# Fitting a nanobody to a cysteine-rich CPCC domain protein

A phenylalanine presents its aromatic ring from a helix of our target, a cysteine-rich CPCC domain-containing protein from Rhodobacterales. The site around it combines greasy helical side chains with a tyrosine and several glutamates on nearby strands and loops. Our binder is a nanobody (VHH). Every structure and binding effect here comes from computation, not measurement.

Target sequence: MSDKKPNISDMFVTLIAKMEARDLSGAKDIDGWFLCPCCQQPTLTEREEYETCPLCLWIDDGQDDGDADDLLPMSENEQTLTQARANFADHGDRFTADASRDAVVQTPARKAALRYLEEVRAGKPFDIEAFHTRLAKLEEHP

Starting nanobody: DVQLVESGGGLVQPGGSLRLSCAASESISKIKVMAWYRQGPGEQRELVAVIIGKTKIFYADSVKGRFTISRDNAKNMVYLLMSNLRPEDTAVYYCNRNEDAPWGQGTQVTVSS

This is the structural model for those sequences.
């Protein structure tokens, strides 16, 4: 029996089945901001809406711990969540180091947002308003 | 479950445009996937366009560049804007969230020279 390459309709059916099987009712939030599954920061307004996280640039296709090693059909991220998490931990966005150099400008605003998170990890109390003020500067930049 | 009512079909000449509407009986804001399908005479139903979440859109190759899917969650509506219509676009058009959910009556589109 020959292996059949999935056509686009088969990939779409598979994607819908994965979406329907997910249970995100227990998704965590801070003050109504859902945690991005890649960077774990409260950056998303909803889960599984293909919203782009302004910090790590992960596009929220609904993946989380349970399917972090899956590469979804027609993936917008073109990588697994596990890979994206490792990339964020390494250099602050979901892209590989090579792709990041082309896709992400290391502006002062971006450096300040990542530095804020370093300070929180070192013991600074998290302030969601201060965090979102920094995220807004990332989105405003020319 | 959710009742979906298609409308906006009609008779149009080749090169013409139509906008199809899909009205939902309940809020669609929690329904992640909405799609348009079509079934031509003597043919199987085929996927035409999909919108997933806020920004993910897929089109069948046969309609790419000519059709536009969109949704308005506040009005509980999904749309299919069809432009540069061809005779082979003649079909009953259906909206649905997947192939297993109940189908509506559809709306007939006829493109005739």
């Amino acid at each position: 029996m020959s292996d059949k390459k999935p056509n686009i309709s088969d990939m779409f059916v598979t994607l819908i089945a994965k979406m329907e099987a997910r249970d995100l009712s227990g998704a965590k939030d801070i003050d109504g901001w859902f945690l991005c599954p890649c960077c774990q920061q409260p950056t998303l307004t909803e889960r599984e809406e293909y919203e782009t996280c302004p910090l790590c640039l992960w596009i929220d296709d609904g993946q989380d711990d349970g399917d972090a090693d899956d590469l979804l059909p027609m993936s917008e991220n073109e990588q697994t969540l596990t890979q994206a998490r490792a990339n964020f931990a390494d250099h602050g966005d979901r892209f590989t180091a090579d792709a990041s150099r082309d896709a992400v400008v290391q502006t002062p605003a971006r450096k300040a947002a990542l530095r804020y998170l370093e300070e929180v990890r070192a013991g600074k109390p998290f302030d969601i308003e201060a965090f979102h003020t920094r995220l807004a500067k990332l989105e405003e930049h020319p | 479950d959710v009742q979906l009512v298609e409308s906006g079909g009609g008779l149009v000449q080749p090169g013409g445009s139509l906008r199809l509407s899909c009205a939902a009986s309940e809020s669609i804001s929690k329904i992640k996937v909405m799609a348009w399908y079509r079934q031509g005479p003597g043919e199987q139903r085929e996927l035409v366009a999909v919108i997933i979440g806020k920004t993910k859109i897929f089109y069948a190759d046969s309609v790419k560049g000519r059709f536009t899917i969109s949704r308005d969650n506040a009005k509980n509506m999904v749309y299919l804007l069809m432009s540069n219509l061809r005779p082979e676009d003649t079909a009953v058009y259906y909206c649905n969230r997947n192939e297993d959910a109940p189908w509506g009556q559809g709306t007939q589109v006829t493109v005739s020279s």

Numbering runs sequentially along each chain, without an antibody numbering scheme. Each round makes substitutions in the template, the best design so far, and compares the variant with it.

## Round 1: V33A and K56I

Should we expect V33A in CDR1 and K56I in CDR2 to boost binding?

Result: Yes, a boost is predicted, and this variant becomes the template.

At binder position 33, valine touches the target's F12, I16 and M19, while alanine keeps only F12. At 56, isoleucine rests against the target's Y50 and E76, giving up lysine's salt bridge to E76 and hydrogen bond to the M74 backbone. Meanwhile, binder A35 reaches target F12, and binder I52 trades target M19 for L15 and M74. The nanobody may be settling differently against the helix, but we cannot credit either substitution alone.

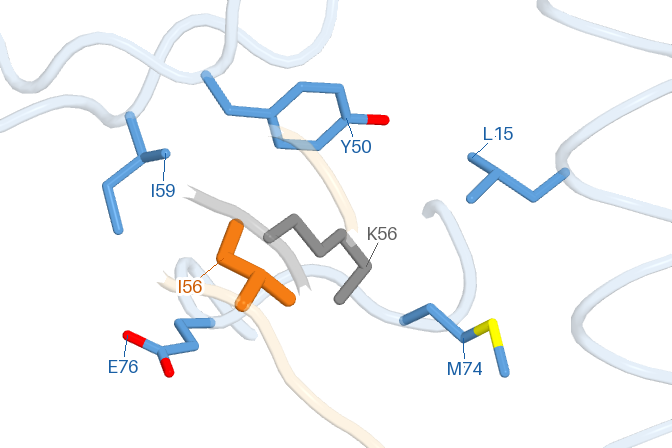
K56I near target L15, Y50, I59, M74 and E76, with the old side chain gray, the new one orange and the target's residues blue. Here and below, any dashes link polar atoms that lie close in one sampled model; the discussion ignores those that don't recur across predictions.

## Round 2: F58M and N98L

Would F58M in CDR2 and N98L in CDR3 hurt the nanobody's modelled grip?

Result: Yes, they are predicted to weaken it severely. The template stays.

In the template, binder F58 lies against target M74, and binder N98 against target I16. Methionine and leucine seem reasonable partners for such greasy neighbours, yet the variant finds no reliable docking arrangement. We have no new contacts to inspect and cannot assign the blame.

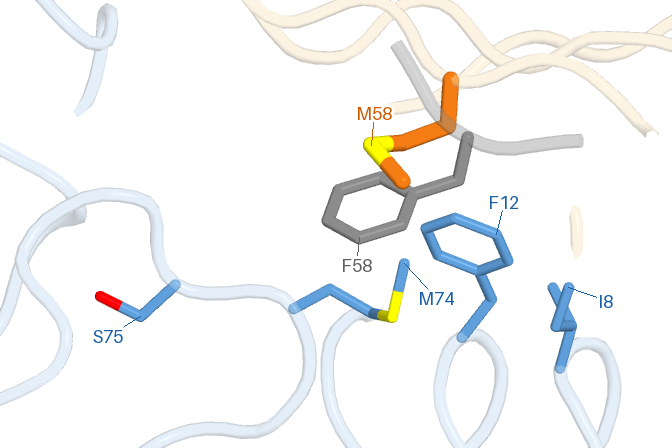
F58M beside target I8, F12, M74 and S75.

## Round 3: A33P and V50Y

If we adopt A33P in CDR1 and V50Y in CDR2, do the predictions make them worth keeping?

Result: No, predicted binding falls steeply, and both are discarded.

Binder A33 and V50 both touch the target's F12, with V50 also meeting M74. The variant cannot be placed with confidence. Tyrosine may be too bulky beside the target's ring, or proline may distort the nanobody's backbone.

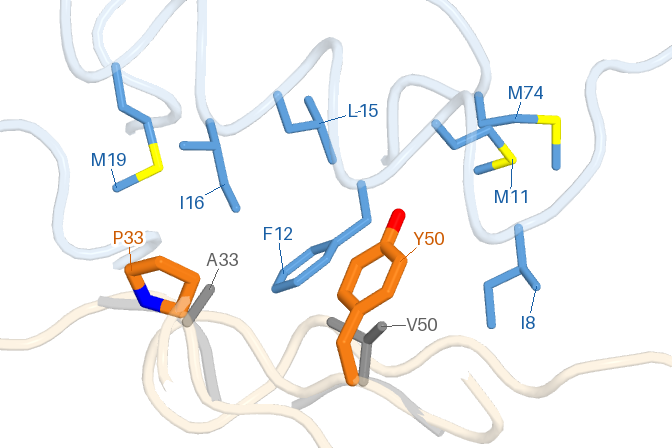
V50Y and A33P with target I8, M11, F12, L15, I16, M19 and M74.

## Round 4: F58L

Is the F58L variant expected to be a poorer binder than the template?

Result: Yes, it is modelled as poorer and is set aside.

Leucine at binder position 58 keeps phenylalanine's contact with target M74 and adds I8. Binder K54 also gains hydrogen bonds to target T45 and the E49 backbone, while binder N98 loses target I16. These contacts do not explain the decline, a reminder that added contacts need not mean a better design.

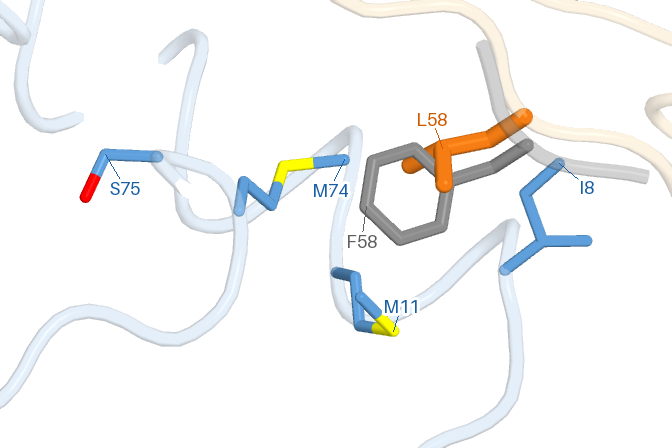
F58L beside target I8, M11, M74 and S75.

## Round 5: R97Y

Can you say whether R97Y in CDR3 raises predicted binding?

Result: It doesn't; the prediction is essentially flat, so the template stands.

Arginine and tyrosine both merely graze the target's F12 and I16. The neighbouring binder N98 gains a hydrogen bond to target E20, without evident benefit. Position 97 probably lies too far out for this exchange of charge for a ring to matter.

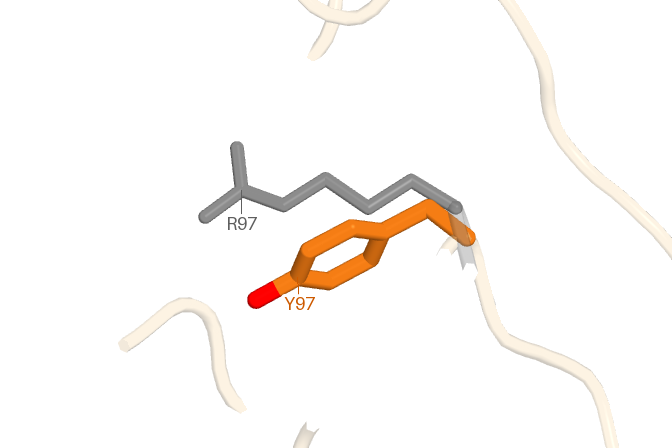
R97Y, with no target residue close enough to be drawn.

## Round 6: I52V

Should we expect I52V in CDR2 to boost binding?

Result: No, expect a large decline. Isoleucine stays.

Binder I52 nestles among the target's L15, Y50 and M74. Valine, one carbon smaller, keeps L15 and Y50 but no longer reaches M74. As this is the only substitution, the cost is its own, and the likely reason is that this hydrophobic patch needs isoleucine's full reach.

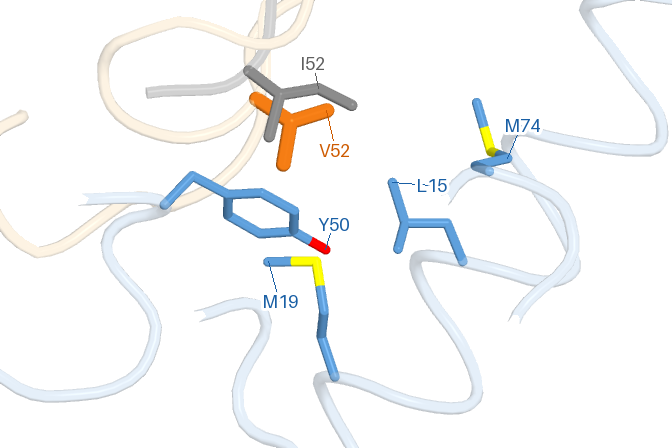
I52V among target L15, M19, Y50 and M74.

## Round 7: S29I and K32L

Would S29I and K32L, both in CDR1, hurt the modelled grip?

Result: Yes, the predicted loss is large, and neither is kept.

Binder S29 only brushes target E49. Binder K32 does much more, lying along the target's M19, E48 and E49 and forming a salt bridge with E49. The variant has no dependable bound structure. Removing a positive charge from this acidic loop is a plausible cause, though S29I could contribute.

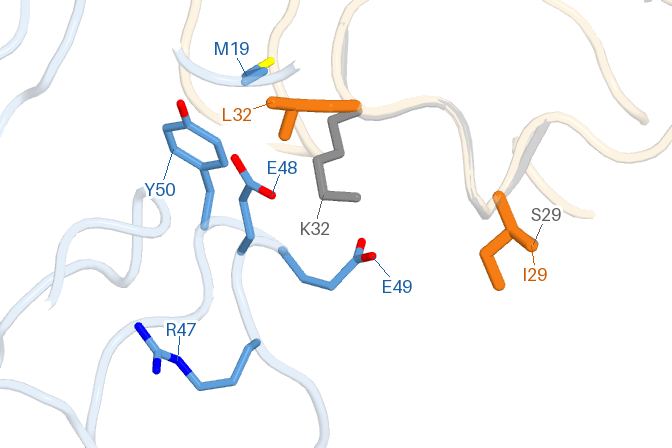
K32L and S29I, laid onto the earlier design's pose, with target M19, R47, E48, E49 and Y50.

## Round 8: I56N and F58V

If we adopt I56N and F58V in CDR2, do the predictions make them worth keeping?

Result: Yes, computed binding improves, giving us a new template.

Asparagine at binder position 56 keeps target Y50 and exchanges isoleucine's contact with E76 for a hydrogen bond to the M74 backbone. Valine at 58 keeps target M74 and adds I8. Binder K54 and T55 also regain hydrogen bonds to the backbone of target E49 and Y50, respectively.

Restored polar pairing may be what helps. Reaching I8 is not explanation enough, since leucine does so too in round 4.

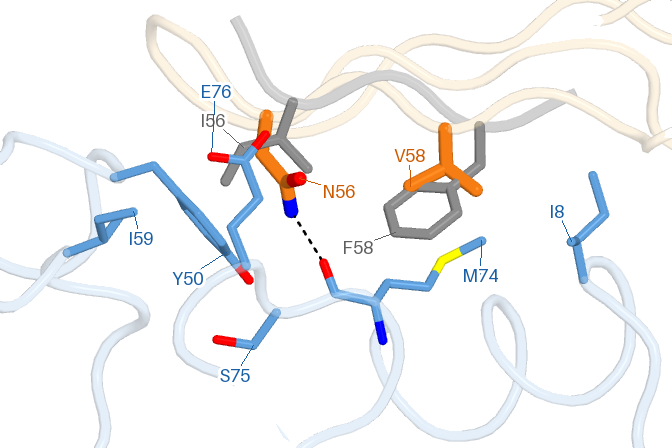
I56N and F58V with target I8, Y50, I59, M74, S75 and E76.

## Round 9: N98A

Is the N98A variant expected to be a poorer binder than the template?

Result: No, it is modelled as roughly equivalent. The template is unchanged.

Asparagine in CDR3 leans on target I16, whereas alanine only skims F12 and I16. The hydrogen bonds from binder K54 and T55 to the target backbone also disappear. The asparagine seems dispensable, and we should be wary of crediting those bonds for round 8.

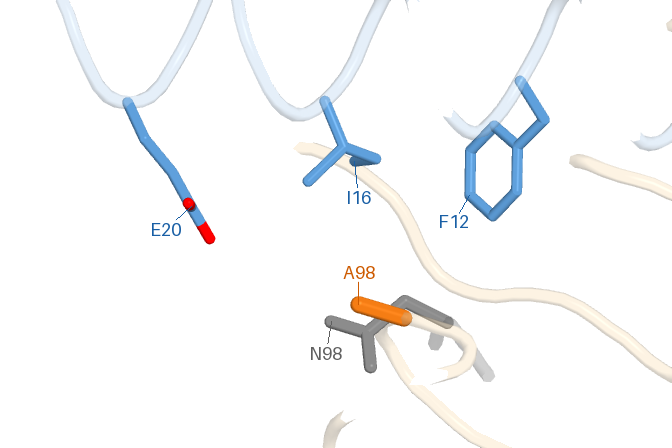
N98A near target F12, I16 and E20.

## Round 10: I57T

Can you say whether I57T in CDR2 raises predicted binding?

Result: It doesn't; the prediction hardly moves, and I57 remains.

Neither side chain makes lasting contact with the target, which probably explains why a polar replacement is tolerated. Binder T55 loses its hydrogen bond to the target's Y50 backbone, again at no clear cost.

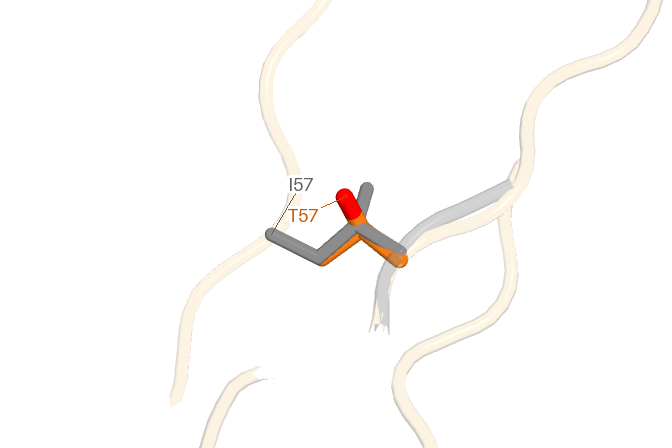
I57T, with no target residue near enough to be shown.

## Round 11: N56K

Should we expect N56K in CDR2 to boost binding?

Result: Yes, a boost is predicted, and the variant becomes the template.

Lysine, the starting residue here, keeps asparagine's contact with target Y50 and its hydrogen bond to the M74 backbone. It adds packing against L15 and E76 and a salt bridge to E76. Its long carbon chain and charged tip appear to suit both the greasy and the acidic neighbours.

Elsewhere, binder V50 gains target I8, binder I52 gains target F12, and binder K54 pairs with target E51. Binder L47 and E99 let go of target S9.

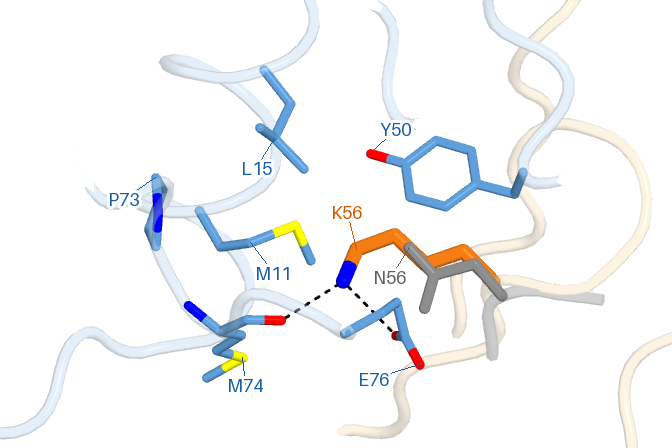
N56K with target M11, L15, Y50, P73, M74 and E76.

## Round 12: T55V and K56F

Would T55V and K56F in CDR2 hurt the modelled grip?

Result: Yes, they are predicted to weaken it greatly. We keep the template.

Valine resembles binder T55 in shape but lacks its hydroxyl, and the hydrogen bond to the target's Y50 backbone vanishes. Phenylalanine at 56 touches target Y50, M74 and E76 but loses L15, the hydrogen bond and the salt bridge. Binder V50 and I52 also slip off target I8 and F12. Packing alone apparently cannot replace this polar pair, though we cannot divide the cost between them.

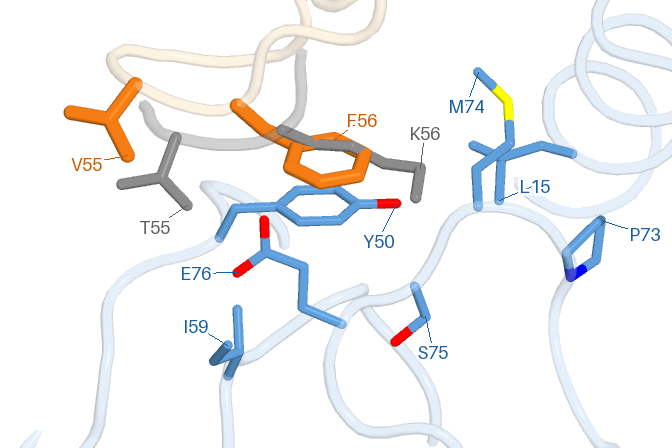
K56F and T55V with target L15, Y50, I59, P73, M74, S75 and E76.

## Round 13: G53L and K56R

If we adopt G53L and K56R in CDR2, do the predictions make them worth keeping?

Result: No, computed binding drops sharply, so both are dropped.

Binder G53 scarcely meets target E49, while leucine presses against M19, E48, E49 and Y50. Arginine at 56 preserves the hydrogen bond to target M74 and the salt bridge to E76, but loses L15. Binder K32 loses its salt bridge to target E49. Leucine may be crowding the acidic loop, although arginine could share the blame.

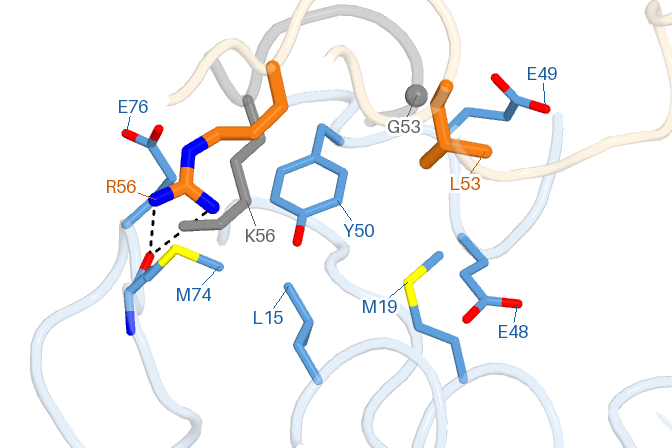
K56R and G53L with target L15, M19, E48, E49, Y50, M74 and E76.

## Round 14: K32S and A35I

Is the variant with K32S and A35I in CDR1 expected to be a poorer binder than the template?

Result: Yes, it is modelled as far poorer and is not carried forward.

Serine at binder position 32 just grazes target M19, surrendering lysine's contact with E48, salt bridge to E49 and hydrogen bond to the R47 backbone. Isoleucine at 35 touches target F12, as alanine does, but binder L47 and V50 lose target I8. Together with round 7, this suggests that K32 matters, though neither round changes it alone.

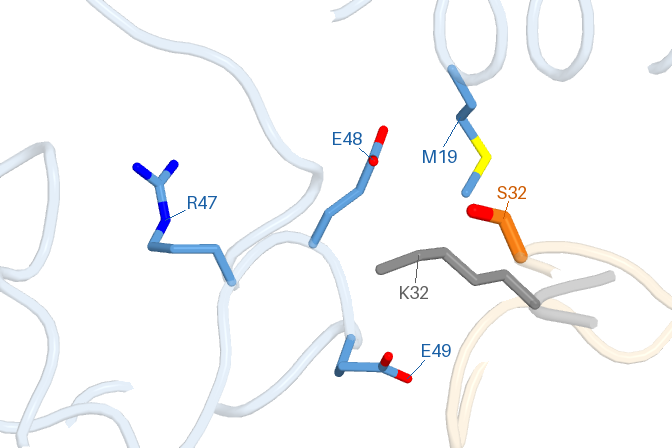
K32S beside target M19, R47, E48 and E49.

## Round 15: K56G and Y59T

Can you say whether K56G and Y59T in CDR2 raise predicted binding?

Result: They don't; they lower it in the model, and the template stands.

Glycine at binder position 56 retains only a faint contact with target Y50, losing lysine's hold on L15, M74 and E76. At binder position 59, tyrosine and threonine alike only brush target I8. The missing lysine is the visible change, but this pair cannot establish it as the cause.

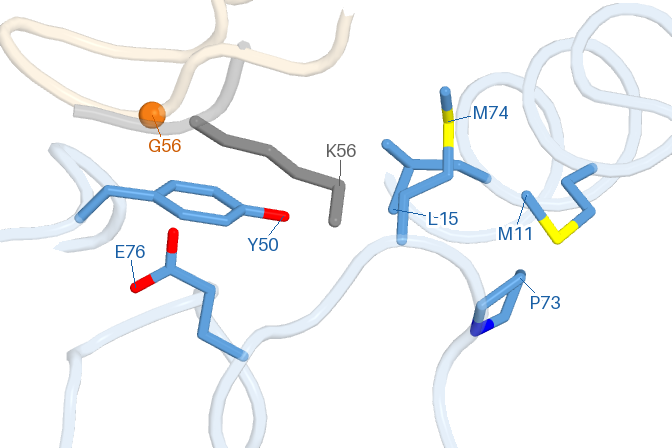
K56G with target M11, L15, Y50, P73, M74 and E76.

## Round 16: G53V and Y59F

Should we expect G53V and Y59F in CDR2 to boost binding?

Result: No, expect a decline. Neither is adopted.

Valine at binder position 53 meets target E49 and Y50, where glycine hardly touches E49. Phenylalanine at 59 skims target I8, like tyrosine. Binder K32 loses target E48 and its salt bridge to E49. That bridge also breaks with leucine at 53, so a side chain here may displace it, though losing tyrosine's hydroxyl could matter too.

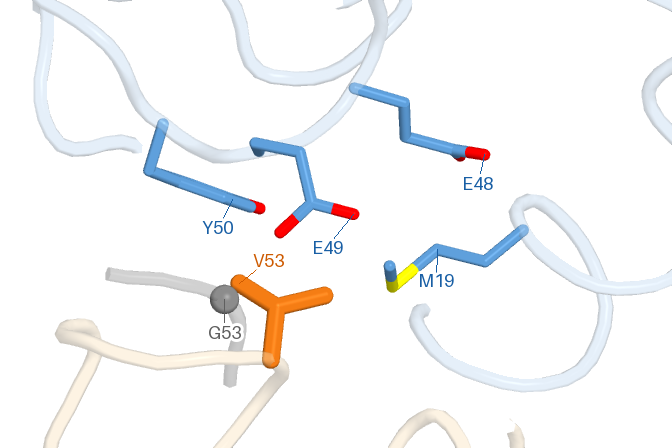
G53V beside target M19, E48, E49 and Y50.

## Round 17: Y59T

Would Y59T on its own hurt the modelled grip?

Result: Yes, the predicted weakening is large. The template stays.

Both side chains make only glancing contact with target I8, so direct contact does not explain the loss. Elsewhere, binder K32 loses target E48, binder V50 loses target I8, and binder K54 loses its salt bridge to target E51. The tyrosine may support the shape of CDR2.

Notice that Y59T costs more alone than alongside K56G. The effects do not simply add, and we cannot pin round 15 on the missing lysine.

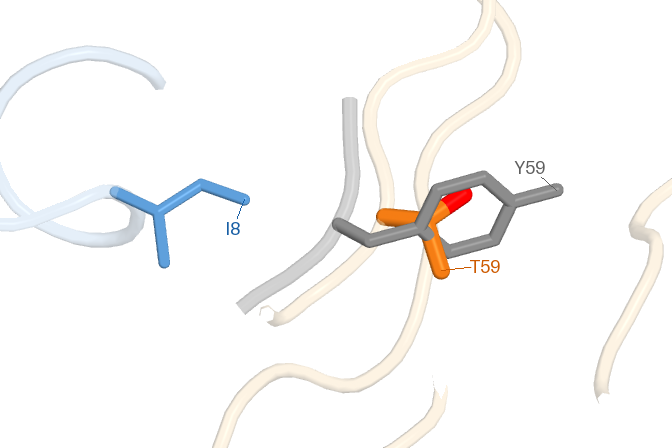
Y59T near target I8.

## What this target wants

The best design is the template from round 11. Since position 56 has returned to lysine, it differs from the start only by V33A and F58V. It is predicted to bind far better, with a confidently modelled interface.

Final nanobody: DVQLVESGGGLVQPGGSLRLSCAASESISKIKAMAWYRQGPGEQRELVAVIIGKTKIVYADSVKGRFTISRDNAKNMVYLLMSNLRPEDTAVYYCNRNEDAPWGQGTQVTVSS

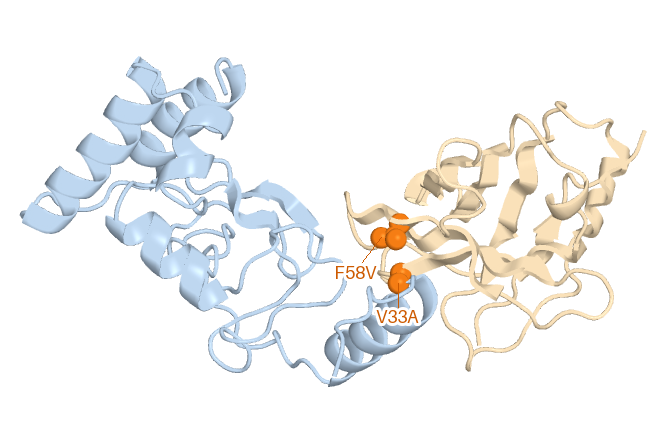
The whole final complex, with the target pale blue, the binder pale orange and side chains that differ from the start as orange spheres.

The predictions favor compact hydrophobic side chains against the target's helix. Binder A33, A35, L47, V50 and I52 surround target F12, while binder V58 rests on target I8 and M11. Keep isoleucine at 52, where it also meets target M19 and Y50 and where valine seems too short.

Around that core, they favor lysines facing glutamates: binder K32 with target E49, binder K54 with target E51, and binder K56 with target E76. Position 56 has the most direct support, since lysine beats asparagine there in a single substitution. Binder T55 adds a hydrogen bond to the target backbone. Binder positions 57, 97 and 98 tolerate the single substitutions tried, and binder K64 remains near the like-charged target K5, an untested blemish.

Finally, the predictions favor retaining the binder's Y59, despite its slight contact, and probably G53. Avoid leucine at 58 and, on the weaker evidence of paired substitutions, avoid removing the charge at 32 or adding bulk beside target F12.